Researcher: The binder covers a patch made of a helix, several loops, a few strand residues and the C-terminal tail of its target, a ketosteroid isomerase-like protein from Actinoplanes.

Target sequence: MERDLPDVIAEITAAFEAYERALVADDVEGILAFFAPAAVRFGIADQQIGIEEQARWRRAQGGLPPGRRLKDTIIQGYGESVAVVTTLFGYPGSDVLGRQSQTWVRLPEGWRIVTAHVSEPARQPT

Starting minibinder, 70 residues: NRRRRRLRRIMRLFRRYYRQLRAAAGDPEVQRRLKRKMKRLYMILYENFDDLTPEEQRFLNEMRAVLMNN

The two are predicted to dock like this:
Amino acid sequence: MERDLPDVIAEITAAFEAYERALVADDVEGILAFFAPAAVRFGIADQQIGIEEQARWRRAQGGLPPGRRLKDTIIQGYGESVAVVTTLFGYPGSDVLGRQSQTWVRLPEGWRIVTAHVSEPARQPT
Amino acid sequence: NRRRRRLRRIMRLFRRYYRQLRAAAGDPEVQRRLKRKMKRLYMILYENFDDLTPEEQRFLNEMRAVLMNN
Repeated sequence: MERDLPDVIAEITAAFEAYERALVADDVEGILAFFAPAAVRFGIADQQIGIEEQARWRRAQGGLPPGRRLKDTIIQGYGESVAVVTTLFGYPGSDVLGRQSQTWVRLPEGWRIVTAHVSEPARQPT
Repeated sequence: NRRRRRLRRIMRLFRRYYRQLRAAAGDPEVQRRLKRKMKRLYMILYENFDDLTPEEQRFLNEMRAVLMNN
């Protein structure tokens, strides 16, 4: 299994960037289109098993808070059909960084997220 | 003290929106609208985290999980 095939890296970089644009824009249907039907997502305080649960959850949300920035994004390819994207993310006013990981699989319809996990340390009271 | 009074007013408004959000179960459009308003207030409070009481800080940590939809 070859690592980091150039075509895989290029395709996942574009797909991840498009996903992040949809997320920042609060484009709910655009966001959902990046997930496989059976995808499992663990959010900071929520979870969705399958795209129908995620759709219901996302339709009740309203975009991200302003000022999201990504840091230290890593894309890893494993053969022609699997990739993993990890990144840190932050917001103004704190040094606390969240963590995001996604497993992408090349399906007949294109690259899709099959598992996503998000975590964030609590900001300590002072 | 003007800054602290302003933060207290913002926290009261945020808590009022949160009560409305909890009462809006089953209405995703109302929930979306309320969460947008709350996120704007949240960021002001979060940028001034160290000026909040410990109880307010813990509440804000709880609300981050409610409002973050990565």

How do they meet?

Modeller: All structures and binding effects here are computed, with no experimental measurements behind them. The binder's second helix runs from the target's A60 past P65 to R123. Its third helix lies by the target's tail, and its terminal loop reaches the target's R41 and F89. Each mutant is compared with the current lead, initially the starting design, and its swaps carry forward only if it takes over.

Researcher: What happens with F49Q and Q57T together?

Modeller: The modelled interface deteriorates sharply. In helix 2, F49 rests against the target's R123 and Q124, while Q57 in helix 3 touches its P125 and hydrogen bonds to T126. The mutant has no reliable placement, so its contacts are unknown. Both swaps alter the grip on the tail, and their effects cannot be separated.

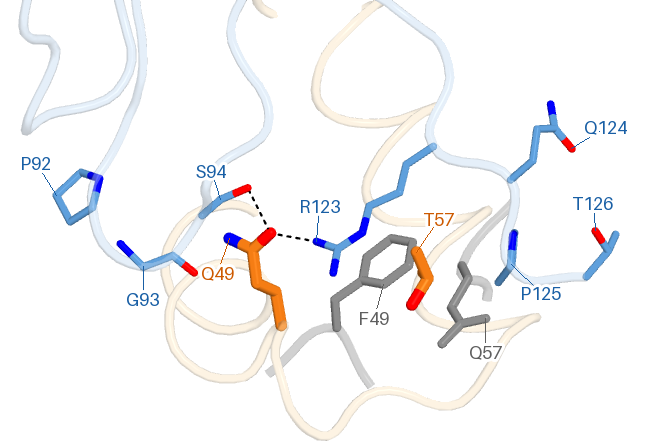
F49Q and Q57T near the target's R123 through T126, with old side chains gray, new ones orange and target residues blue. Only one of the repeated predictions is pictured each time, with dashes for its possible hydrogen bonds; the text goes by what most predictions agree on, which may be fewer bonds.

Researcher: And N70P, at the binder's last residue?

Modeller: The predicted effect is positive, and this becomes the current lead. Asparagine hydrogen bonds to the target's R68 and touches F89 and V118. Proline gives up that bond, keeps F89, V118 and a backbone bond to R41, and adds the target's L23 and L64, plus a backbone bond to its R58. A rigid, nonpolar ring probably suits this hydrophobic pocket better than an amide.

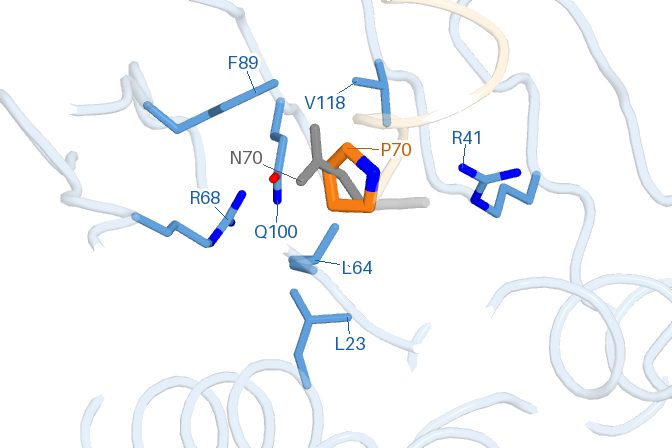
N70P among the target's L23, R41, L64, F89 and V118.

Researcher: What about R32H in helix 2?

Modeller: That is computed to be unfavorable. Arginine forms a salt bridge with the target's D26, bonds to the R59 backbone and lies along R59, A60 and G62. Histidine manages only a hydrogen bond to D26 and contact with G62. Shorter and mostly neutral, it may lack the necessary reach and charge.

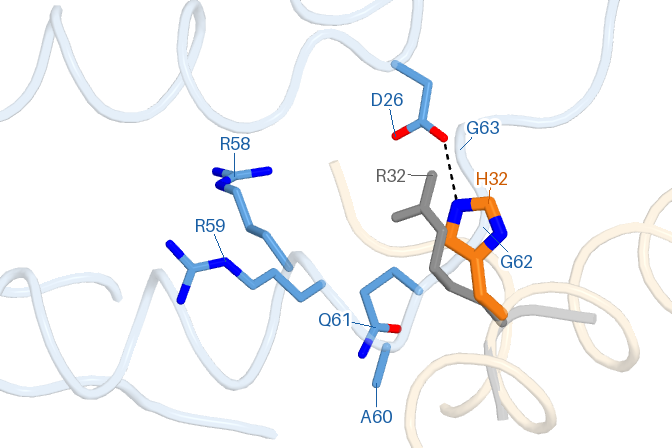
R32H beside the target's D26 and R58 through G63.

Researcher: How does A65W in helix 3 fare?

Modeller: The modelled interface deteriorates. Alanine touches the target's I44, and tryptophan adds the neighboring A45. However, the binder's N69 loses the target's G43, and P70 loses its L64. The bulky ring may be nudging the terminal loop out of place.

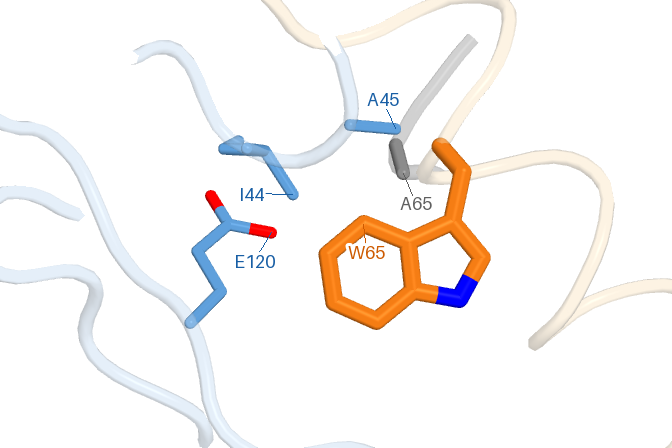
A65W with the target's I44, A45 and E120.

Researcher: What does M68Y do in that loop?

Modeller: Its predicted effect is negative. Methionine nestles against the target's P65 and Y91, whereas the tyrosine mutant cannot be positioned with confidence. A stiff aromatic ring might fit less readily than a flexible chain, though no dependable contacts support that guess.

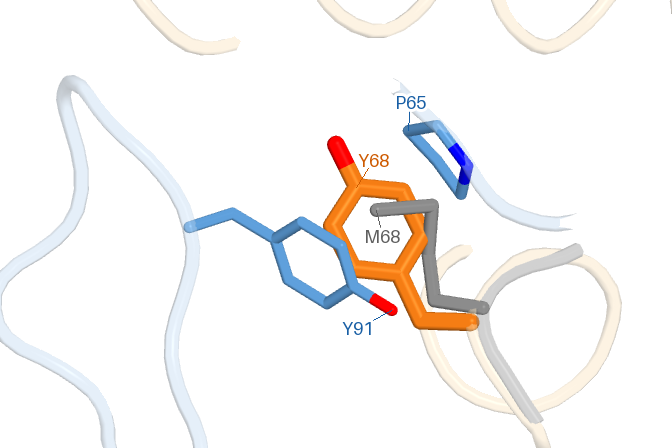
M68Y next to the target's P65 and Y91.

Researcher: And F49L?

Modeller: This swap comes out unfavorable in the calculation. Leucine retains the target's R123 but loses Q124, and a salt bridge from the binder's D50 to R123 disappears. Hydrophobicity alone seems insufficient here, perhaps because phenylalanine's flat face covers more of the tail.

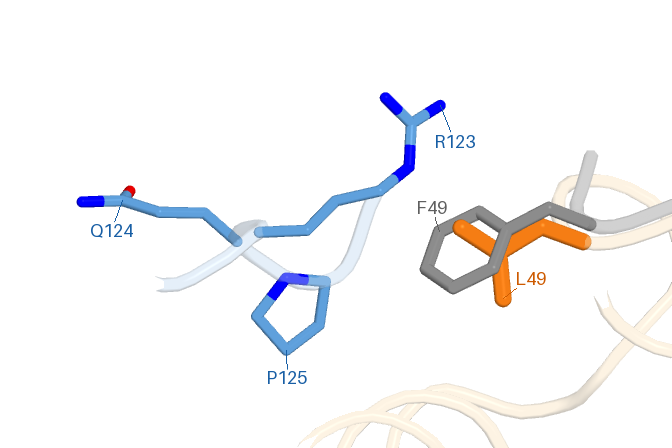
F49L alongside the target's R123, Q124 and P125.

Researcher: What comes of K39E in helix 2?

Modeller: The predicted effect is negative. Lysine hydrogen bonds to the backbone of the target's Q61 and G63 and touches G63 and P65. Glutamate keeps only P65, and the binder's P28 and Q31 lose the target's A60. Backbone carbonyls at a helix end welcome hydrogen bond donors, which a carboxylate cannot supply, a likely reason for the loss.

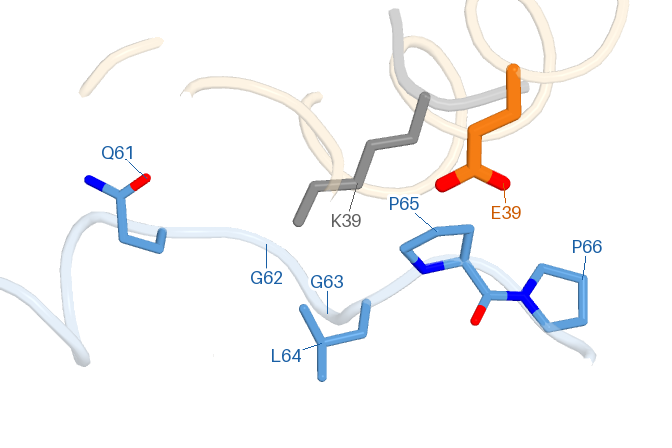
K39E by the target's Q61 through P66.

Researcher: And K39R at the same position?

Modeller: The modelled interface improves greatly, making this the current lead. Arginine preserves the backbone bonds to the target's Q61 and G63, adds G62, and lies against L64 and P65. Its broad, donor-rich guanidinium group apparently serves this turn better than lysine's amine. The gain comes even though the binder's P70 loses the target's L64 and its bond to R58.

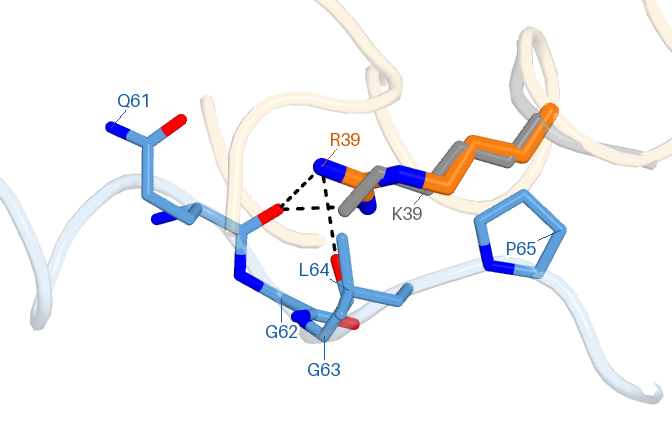
K39R by the target's Q61 through P65.

Researcher: What about K35W with D50F, both in helix 2?

Modeller: The pair is computed to be strongly unfavorable. K35 touches and hydrogen bonds to the target's Q61, while D50 only grazes its R123 and T126. No trustworthy arrangement emerges for the mutant. Large aromatics may suit these polar surroundings poorly, but either swap could be responsible.

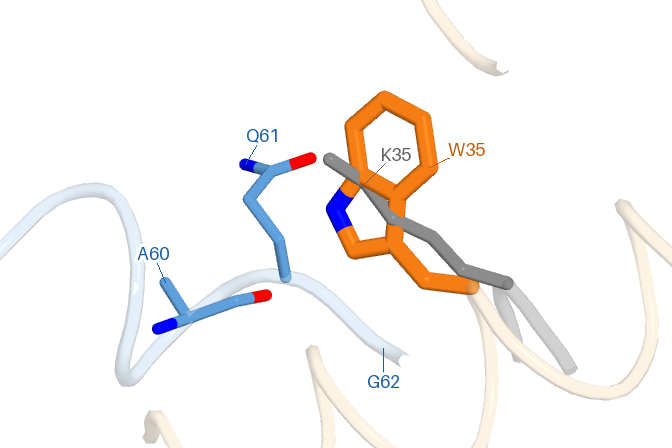
K35W near the target's A60, Q61 and G62.

Researcher: How about V66I in helix 3?

Modeller: The modelled interface deteriorates. Valine and isoleucine both make only glancing contact with the target's Q61. Elsewhere, the binder's P70 gains the target's R68, and A65 loses the target's A45. These small shifts offer no clear explanation.

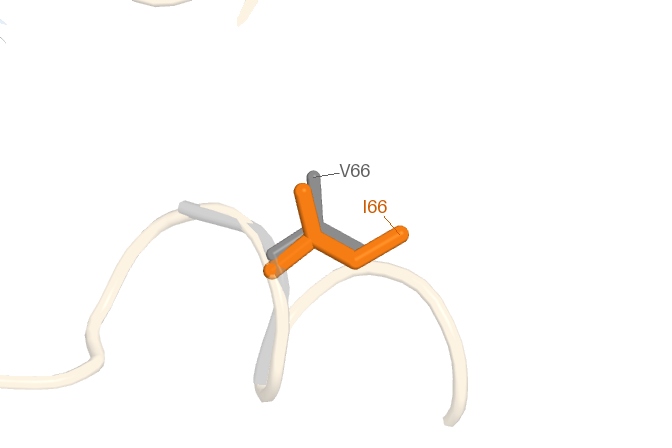
V66I, with no target residue close enough to be drawn.

Researcher: And L67M with M68A, where helix 3 meets the terminal loop?

Modeller: Together they have a negative predicted effect. Binder position 67 still only brushes the target's G63 through P65, and alanine at 68 still meets its P65 and Y91, though with less side chain to bury. Helix 2 rearranges its contacts, with R36 losing its bond to the target's G62 and R39 trading the target's Q61 for L64. Neither swap can be singled out.

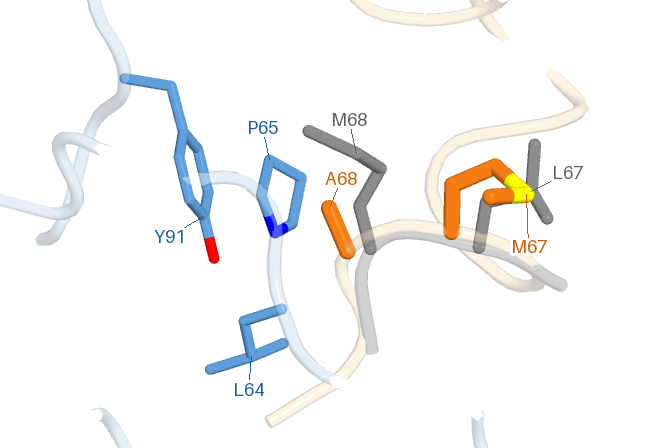
L67M and M68A with the target's L64, P65 and Y91.

Researcher: What happens with R32N?

Modeller: It is computed to be unfavorable. In the current lead, arginine lies against the target's R59, A60 and G62. Asparagine keeps the A60 and G62 contacts and forms hydrogen bonds to the R59 and A60 backbone. Those bonds apparently cannot make up for a long, positive side chain.

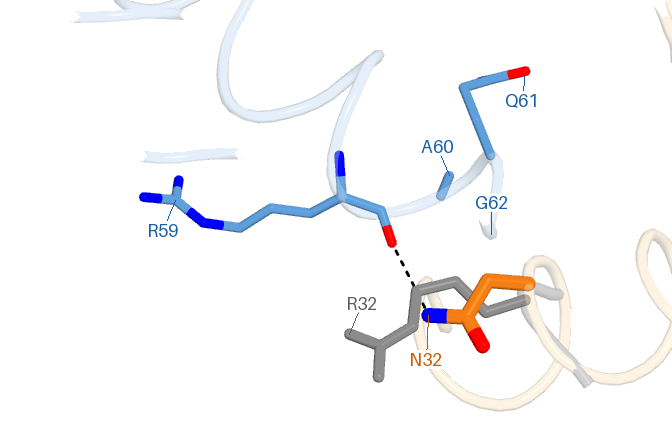
R32N beside the target's R59 through G62.

Researcher: What about Q31V in helix 2 with N69F in the terminal loop?

Modeller: The predicted effect is strongly negative. Valine hardly reaches the target's A60, which glutamine touches. N69 hydrogen bonds to the target's R41, D46 and I44 backbone and rests on I44 and W57, whereas phenylalanine merely skims R41, W57 and P65. The lost polar network is a plausible cause, though this pair cannot establish it.

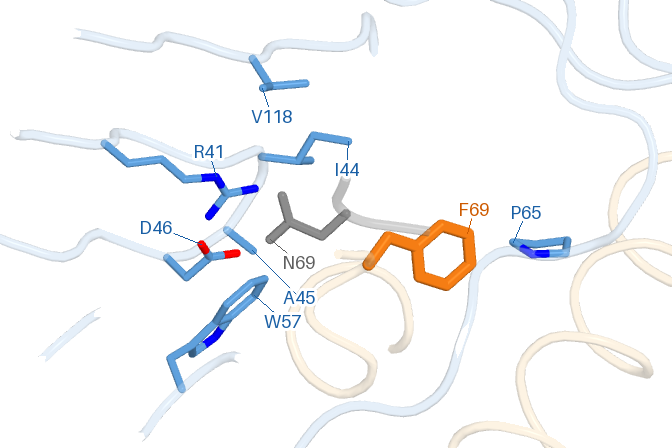
N69F among the target's R41, I44, D46 and W57.

Researcher: And N61Y with A65E, both in helix 3?

Modeller: The modelled interface deteriorates substantially. Tyrosine touches the target's R123 but lacks asparagine's bond to its backbone. Glutamate keeps alanine's contacts with the target's I44 and A45, placing a charge beside nonpolar groups. The binder's Y46 and Q57 also lose tail contacts. Either swap could contribute.

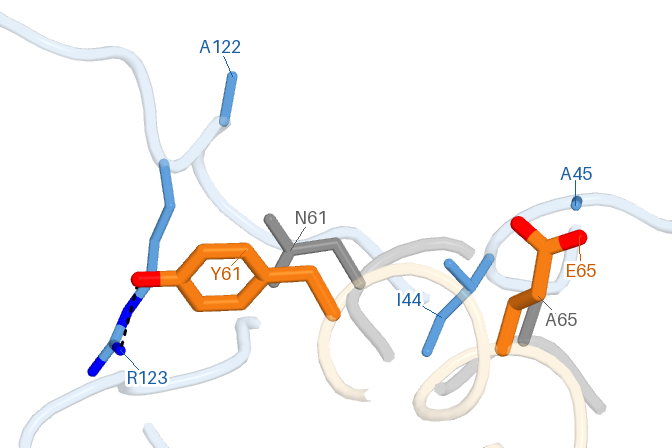
N61Y and A65E with the target's I44, A45, A122 and R123.

Researcher: How do P28A in helix 2 and R64Q in helix 3 fare?

Modeller: The combination is computed to be favorable, and both swaps enter the current lead. Alanine touches the target's A60 as proline does. Glutamine stays against the target's E120 but gives up arginine's salt bridge. Meanwhile, the binder's M43 and Y46 gain the target's Y91, and R39 gains its G63. Better seating of helix 2 may outweigh the lost bridge, but neither swap can claim the credit alone.

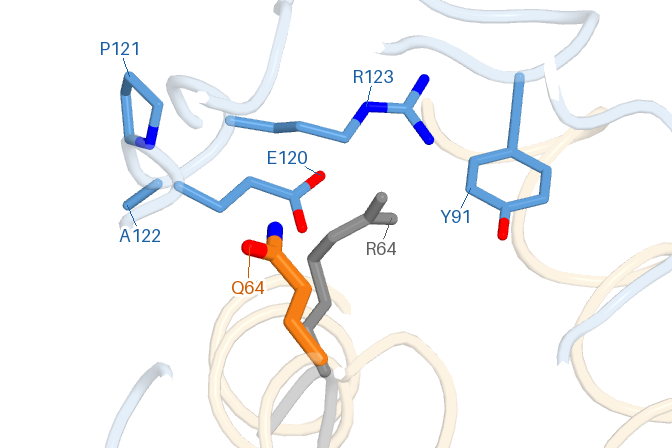
R64Q near the target's Y91 and E120 through R123.

Researcher: What does N69F do by itself?

Modeller: Its predicted effect is strongly negative, and the binder's placement becomes uncertain. A phenyl ring cannot reproduce asparagine's hydrogen bonds to the target's R41, D46 and I44. This suggests N69F could account for much of the loss seen alongside Q31V.

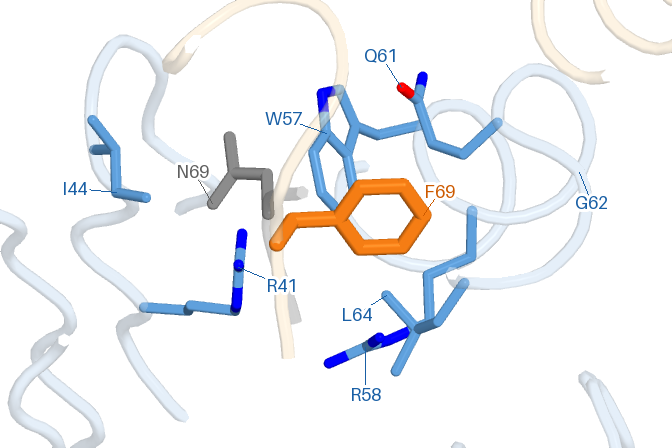
N69F near the target's R41, I44, W57 and R58.

Researcher: And R32Q?

Modeller: The modelled interface deteriorates markedly. Arginine now touches only the target's G62, and so does glutamine, so the contacts do not explain it. Histidine, asparagine and glutamine all give up length and positive charge, which may matter near the target's acidic D26.

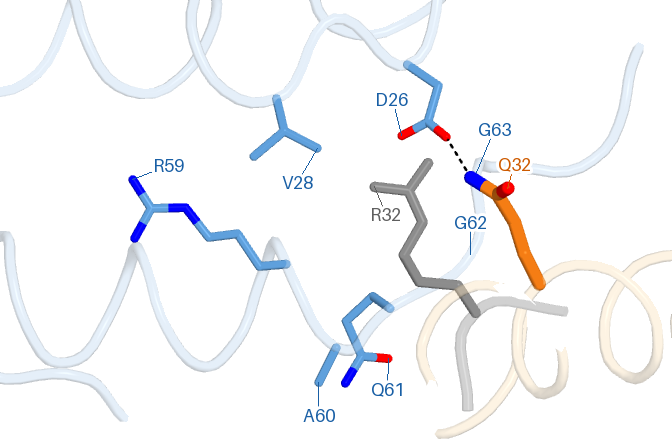
R32Q with the target's D26 and R59 through G63.

Researcher: What about N61E?

Modeller: The calculation makes it highly unfavorable. Asparagine touches the target's A122 and R123 and bonds to the R123 backbone. Glutamate keeps only the R123 contact, forming no salt bridge. The binder's Y46 also loses its bond to R123, and both it and M43 lose the target's Y91. As with tyrosine, the missing backbone bond suggests that a short amide fits best.

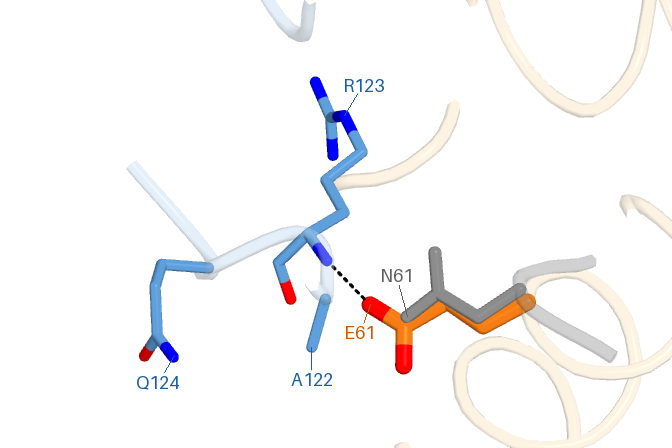
N61E against the target's A122, R123 and Q124.

Researcher: And F49T with L67M?

Modeller: The predicted effect is large and negative. Threonine touches and hydrogen bonds to the target's R123 but loses phenylalanine's Q124 contact, while methionine remains at the fringe of the target's L64 and P65. The binder's D50 also loses its bond to the target's T126. This echoes F49L, although L67M may share responsibility.

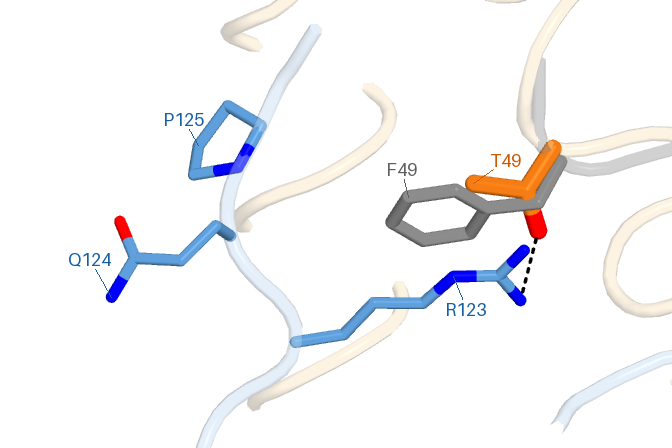
F49T alongside the target's R123, Q124 and P125.

Researcher: Which design is best overall?

Modeller: The one carrying P28A, K39R, R64Q and N70P. Its modelled interface is confidently predicted and greatly improved over the start.

Final sequence: NRRRRRLRRIMRLFRRYYRQLRAAAGDAEVQRRLKRKMRRLYMILYENFDDLTPEEQRFLNEMQAVLMNP

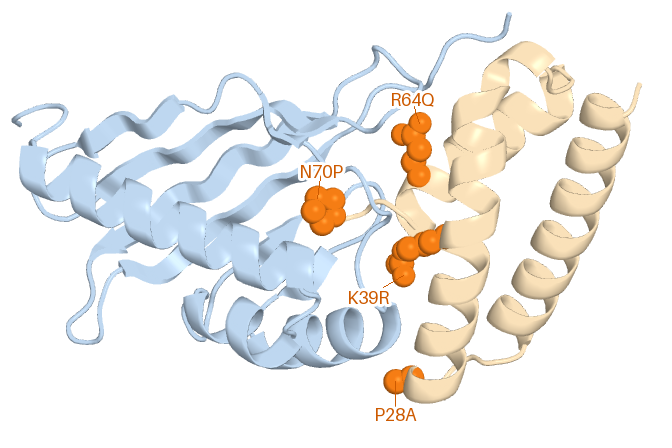
The whole final complex, target pale blue and binder pale orange, with side chains that differ from the start as orange spheres.

Researcher: So what does this target want from a binder?

Modeller: The predictions favor arginine at binder position 39, donating hydrogen bonds to the target's Q61 through G63 backbone, and proline at 70, in the hydrophobic pocket around the target's F89 and V118. They favor short amides at binder positions 61 and 69, the first bonding to the target's R123 backbone and the second to its R41, I44 and D46.

Elsewhere on the binder, they favor phenylalanine at 49 against the tail, methionine at 68 against the target's P65 and Y91, a small residue at 65, and arginine at 32, for less certain reasons. A28 and Q64 are supported only as a pair.

They argue against glutamate at binder positions 39 or 61, aromatic rings at 65, 68 or 69, and smaller side chains at 32 or 49. An added contact or hydrogen bond does not guarantee better predicted binding, especially when neighboring contacts are lost.